The binder covers a patch of a BrnT family toxin made of largely nonpolar strands, neighbouring helical residues, a glycine-rich turn and an arginine-rich tail.

Target: MIVFDPDKDAANIAKHGVSLSRAGDMQMDEALIEVDDRFDYGEPRWIAYGELDERLHVLAFTLRGGSVRAISLRKANDREQRYVEDQRRVGSADRALSRRR

Starting antibody Fv: VH: QVQLQQSGPRLVRPSQTLSLTCAISGDIDKGSILVISWIRQSPSRGLEWLGRTYDLEGGPNDYAVSVKSRITVNPDTSRNQFTLQLNSVTPEDTALYYCARNDITFPRLTGNYFEYWGQGTLVTVSS VL: QSALTQPASVSGSPGQSITISCTGTSSDVRNLDTVNWYQQHPDKAPKVLLYEVSKRASGVSSRFSGSKSGNTASLTISGLQAEDQADYHCSSLTGSDLIVFGGGTKLTVL

All structures and binding changes here come from computation, not laboratory measurement. Numbering runs sequentially along each chain; binder residues are marked VH or VL, and unmarked residues are the target's. Each variant is made from, and compared with, the best design so far, called the template.

VH I104 rests against S67 and V68. Could VH I104→M give the binder a tighter predicted hold?

Prediction: No, a far looser hold. The variant cannot be placed confidently on the target, so its contacts offer no explanation.

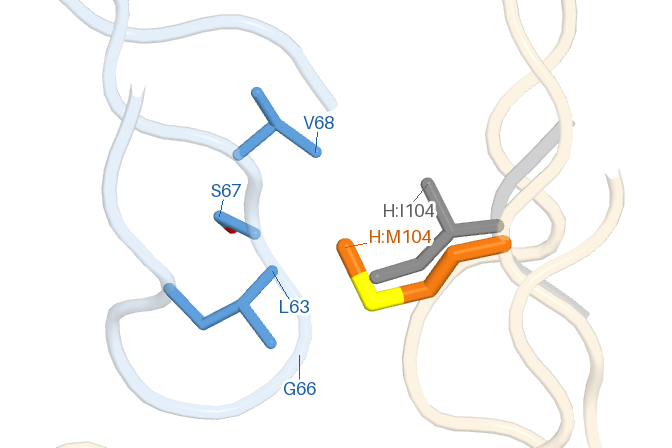
VH I104→M near G66, S67 and V68, with the old side chain gray, the new one orange and target residues blue. These views use one predicted model apiece and draw its polar contacts as dashes; the text counts only contacts that most of the models share.

VH E57 contacts V35, W46 and A96, while VH P107 grazes G24. Is the variant with VH E57→R and VH P107→K expected to bind less or more avidly than the template?

Prediction: More avidly, and both mutations are kept. The binder shifts, and the arginine retains those partners while adding a hydrogen bond to the D94 backbone. Positive charge may suit this acidic neighbour, but the lysine, which only skims the target, could also contribute.

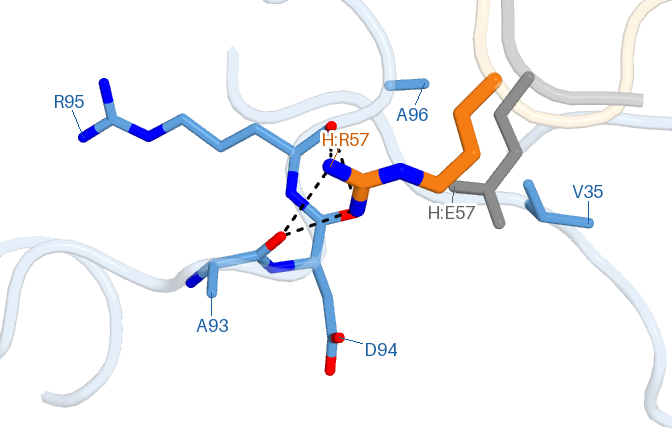
VH E57→R near V35, D94 and A96.

VH G31 brushes M28 and D29, VH G59 brushes W46, and VH L109 lies against M1. Should I expect VH G31→Q, VH G59→A and VH L109→G to boost binding?

Prediction: Yes, a boost is likely, and all three enter the template. Glutamine hydrogen-bonds to the M28 and A31 backbones, alanine meets W46, and glycine hardly reaches M1. VH F106 gains M26 and A48, perhaps because a less bulky loop seats its ring better. No single mutation can take the credit.

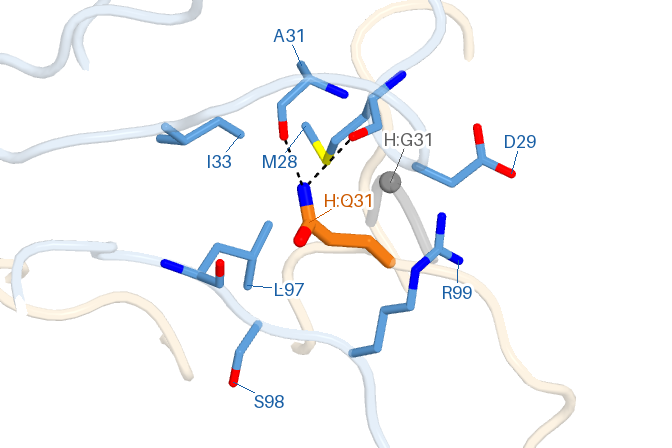
VH G31→Q near M28, D29 and A31.

VH D55 forms a salt bridge with R100. Could VH D55→M tighten the modelled hold?

Prediction: No, the hold loosens. Methionine only grazes L97, and losing the charge pair with the basic tail is the likely cost.

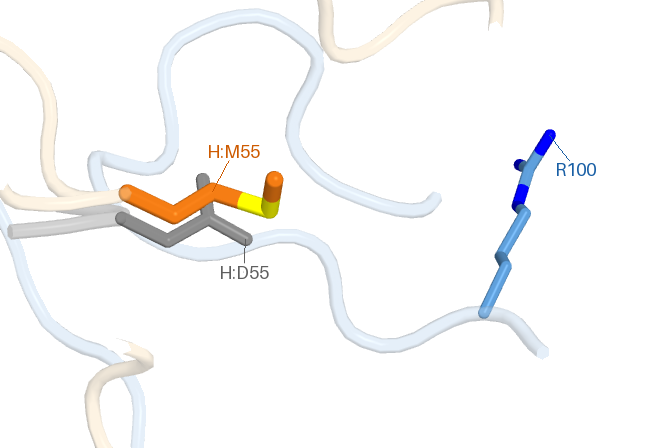
VH D55→M beside R100.

VH Q31 hydrogen-bonds to M28 and A31, VH R108 has no steady partner, and VH T110 hydrogen-bonds to G66 and S67. Would you predict less or more avid binding with VH Q31→I, VH R108→I and VH T110→R?

Prediction: Far less avid binding. VH I31 touches M28 and D29, VH I108 meets G24, and VH R110 skims M1. Losing hydrogen bonds at two sites probably outweighs the added nonpolar contact.

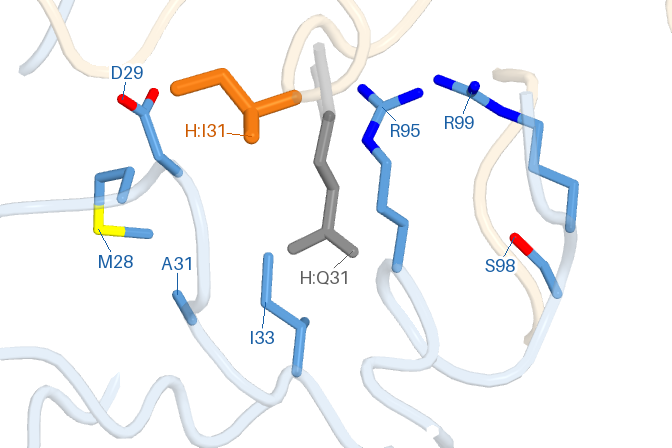
VH Q31→I near M28, D29 and A31.

VH D55 pairs with R100, and VH T110 bonds to G66 and S67. Should I expect a boost from VH D55→M with VH T110→S?

Prediction: No, expect a decline. Methionine finds no lasting partner, and serine bonds to the M1 backbone instead. The missing salt bridge may be explanation enough, since VH D55→M also fares worse alone.

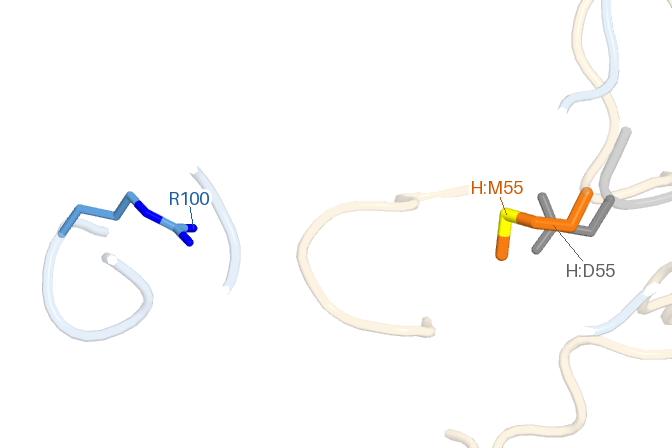
VH D55→M with R100.

VH L34 leans on R100, and VL L93 just reaches G65. Could VH L34→M and VL L93→N give a tighter predicted hold?

Prediction: No, the hold stays similar, and the template stands. Both replacements reproduce the old contacts, suggesting some tolerance at these positions.

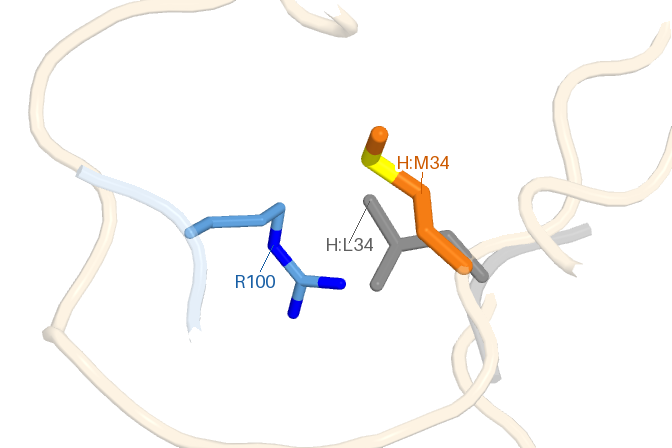
VH L34→M beside R100.

VH G109 makes only glancing contact with M1. Can you tell me whether the VH G109→F variant is expected to bind less or more avidly?

Prediction: Far less avidly. Phenylalanine contacts M1, I2 and G24, and its backbone bonds to S67 and V68. However, VH F106 loses M26 and A48, and VH I33 loses M28, so the new ring seems to fit at its neighbours' expense.

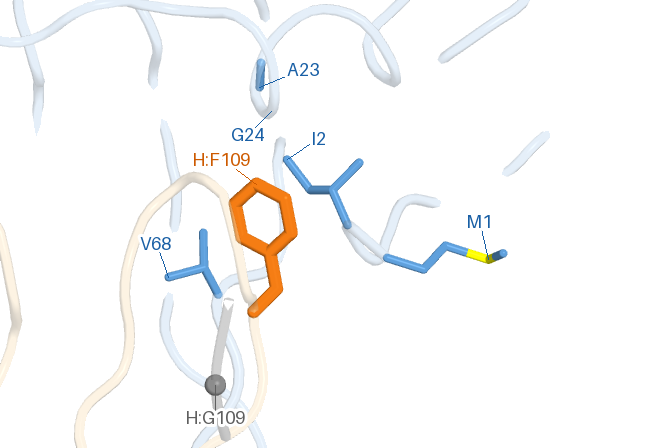
VH G109→F near M1, I2 and G24, with the old binder laid onto the new pose.

VH I28 lightly touches R100. Should I expect VH I28→S to boost binding?

Prediction: Yes, a boost is likely, and this becomes the template. Serine itself scarcely touches R100, but VH D27 gains a salt bridge to it. The smaller, polar residue may help the loop present its acidic neighbour.

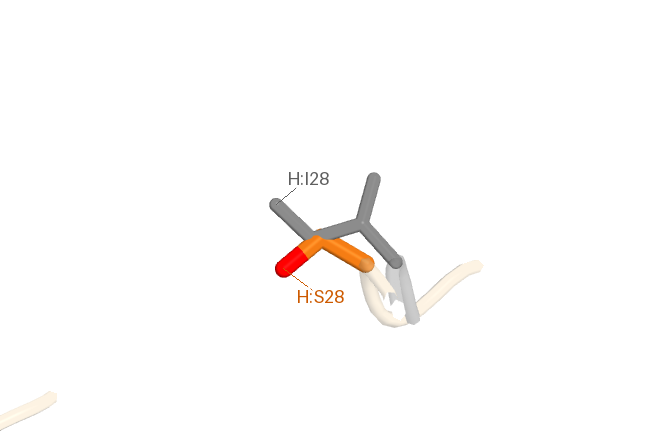
VH I28→S, with no target residue close enough to draw.

VH Q31 bonds to the M28 and A31 backbones, and VH R57 to those of D94, R95 and A96. Could VH Q31→G and VH R57→P tighten the computed hold?

Prediction: No, a looser hold. The binder shifts, and the two positions keep only their backbone bonds to D29 and W46, respectively. Glycine has no side chain and proline no backbone NH to donate, which probably explains the lost bonds.

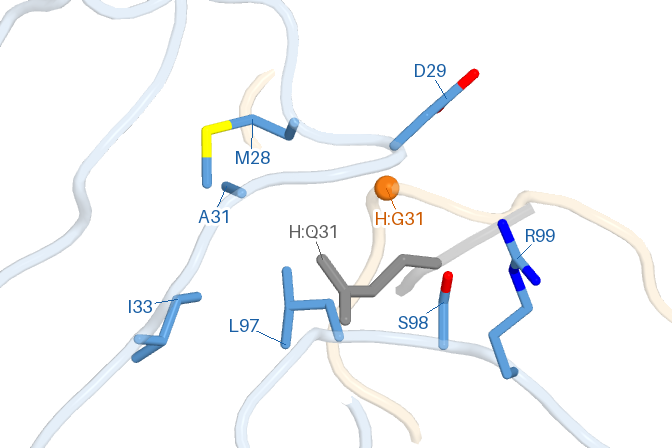
VH Q31→G near M28, D29 and A31.

VH L34 contacts R100, while VH R57 engages W46 and D94 through A96. Is binding predicted to be less or more avid with VH L34→F and VH R57→Y?

Prediction: Far less avid. In a shifted pose, tyrosine reaches V35, R99 and R101, phenylalanine grazes R99, and VH D27 loses its salt bridge. Together, the rings may disturb how the tail is held.

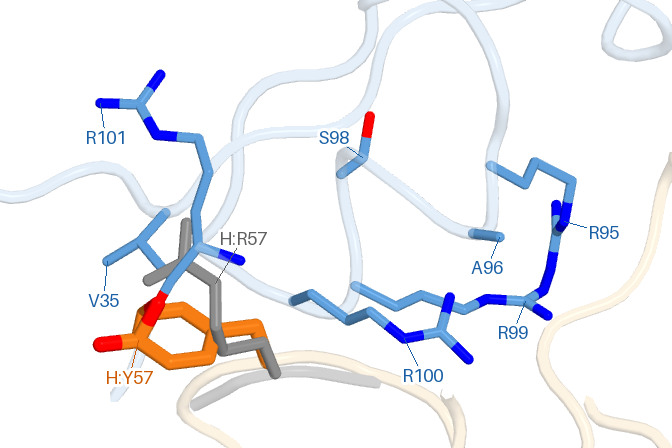
VH R57→Y near V35, R99 and R101.

VH G109 now shares a backbone hydrogen bond with V68. Should I expect VH G109→L to strengthen binding?

Prediction: No, expect a decline. Leucine lies against M1 and V3, but the V68 bond disappears and VH F106 loses I2. As with phenylalanine, bulk here appears to hinder the loop's fit.

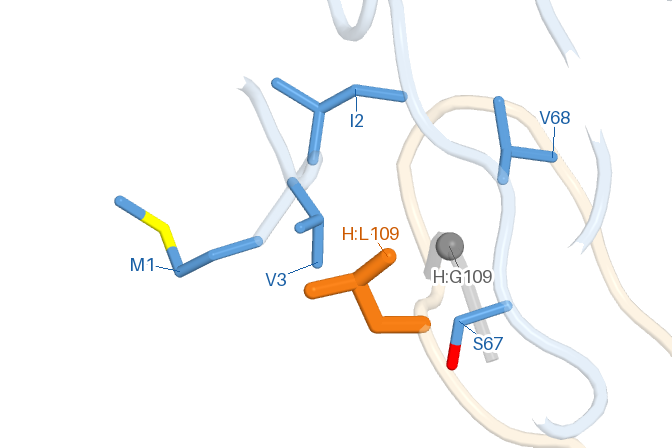
VH G109→L near M1, V3 and V68.

VH L34 touches R100, VH G109 bonds to V68, and VL K55 has no stable contact. Could VH L34→S, VH G109→A and VL K55→Y give a tighter modelled hold?

Prediction: No, the hold is much the same, and none is kept. Serine hydrogen-bonds to R100, while tyrosine finds no steady partner. Alanine preserves the V68 bond and touches I2, so a methyl group apparently fits.

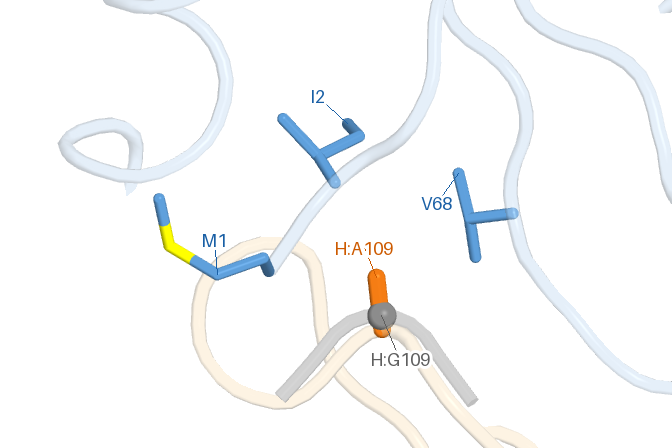
VH G109→A near M1, I2 and V68.

VH Q31 hydrogen-bonds to M28 and A31, and VH T110 to S67. Would you expect the variant with VH Q31→G and VH T110→S to bind less or more avidly?

Prediction: Far less avidly. Glycine merely brushes M28 and L97, serine makes no lasting contact, and VH D55 loses its salt bridge. Threonine's methyl may help orient its hydroxyl, though the two mutations' effects cannot be separated.

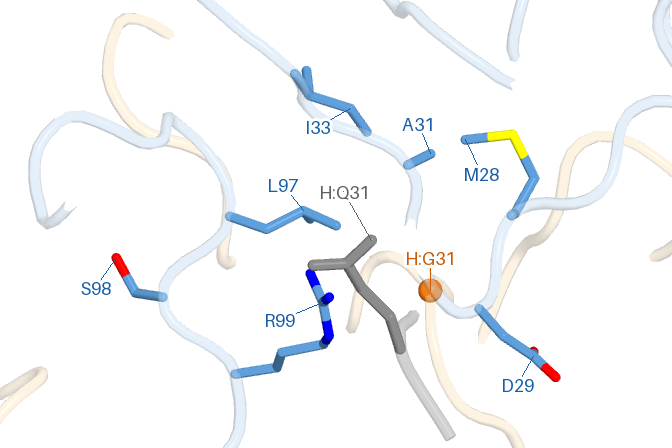
VH Q31→G near M28, A31 and L97.

VH I33 contacts M28 and L97; VH F106 sits among I2, M26, M28, A48, L59, F61 and V68; and VH G109 bonds to V68. Should I expect VH I33→N, VH F106→M and VH G109→L to boost binding?

Prediction: No, expect a steep decline. No reliable pose emerges. Poorer filling of the nonpolar pocket is a plausible cause, but VH G109→L is already unfavorable alone.

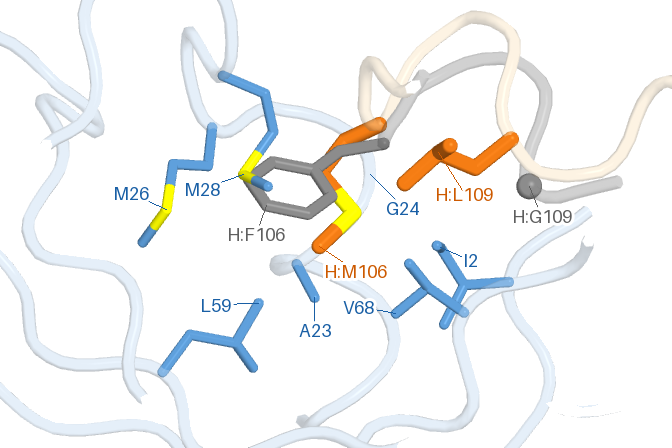
VH F106→M and VH G109→L near I2, M26, M28, L59 and V68.

VH L34 and VH D55 both engage R100, while VH L56 lies against W46, L63 and A96. Could VH L34→E, VH D55→M and VH L56→V tighten the predicted hold?

Prediction: No, a far looser hold. The binder moves, valine contacts E34 and W46, and the other two find no steady partner. An acid at VH 34 apparently cannot replace the one at VH 55 in this combination.

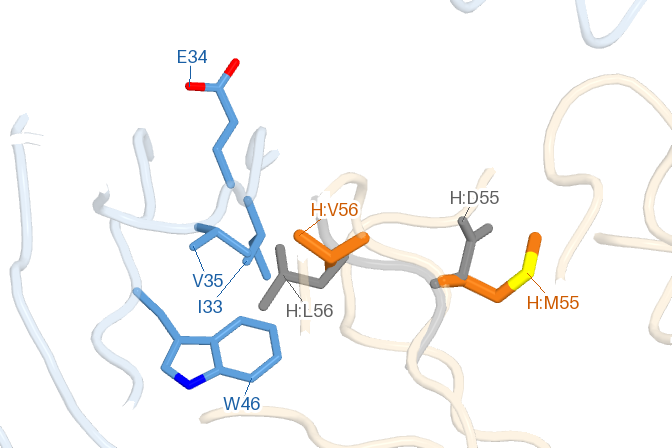
VH L56→V and VH D55→M near E34, V35 and W46, with the old binder laid onto the new pose.

The best design carries VH I28→S, VH G31→Q, VH E57→R, VH G59→A, VH P107→K and VH L109→G, and is predicted to bind far better than the start, with a confidently modelled interface.

Final design: VH: QVQLQQSGPRLVRPSQTLSLTCAISGDSDKQSILVISWIRQSPSRGLEWLGRTYDLRGAPNDYAVSVKSRITVNPDTSRNQFTLQLNSVTPEDTALYYCARNDITFKRGTGNYFEYWGQGTLVTVSS VL: QSALTQPASVSGSPGQSITISCTGTSSDVRNLDTVNWYQQHPDKAPKVLLYEVSKRASGVSSRFSGSKSGNTASLTISGLQAEDQADYHCSSLTGSDLIVFGGGTKLTVL

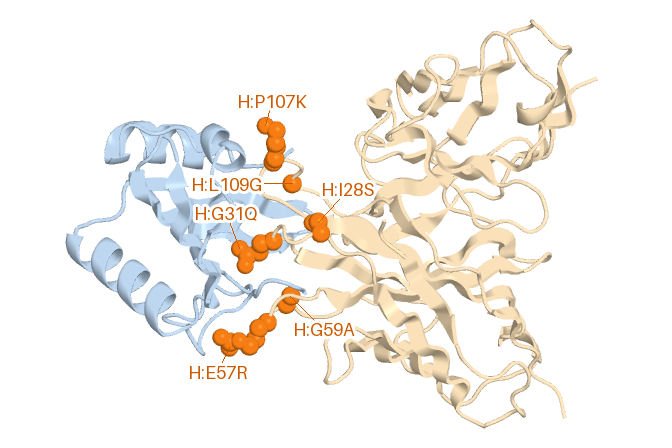
The final complex, with the target pale blue, the binder pale orange and side chains that differ from the start as orange spheres.

The predictions favor an interface carried almost entirely by VH. At the nonpolar pocket, they favor aromatic VH F106 with hydrophobic VH I33 nearby, although neither is varied alone. Along G66 to V68, they favor isoleucine at VH 104, a hydrogen-bonding threonine at VH 110, and glycine, or perhaps alanine, at VH 109.

Around the pocket, they favor side chains that bond to exposed target backbone: glutamine at VH 31 for M28 and A31, and arginine at VH 57 for D94 and R95. Nonpolar VH L56 and VH A59 cover W46. Acids at VH 27 and VH 55 pair with R100, with serine preferred to isoleucine at VH 28, while VH 34 appears to accept leucine, methionine or serine.

The predictions argue against methionine at VH 104 or VH 55, bulky residues at VH 109, and combinations that strip the hydrogen bonds of VH Q31, VH R57 or VH T110, even when they add contacts elsewhere.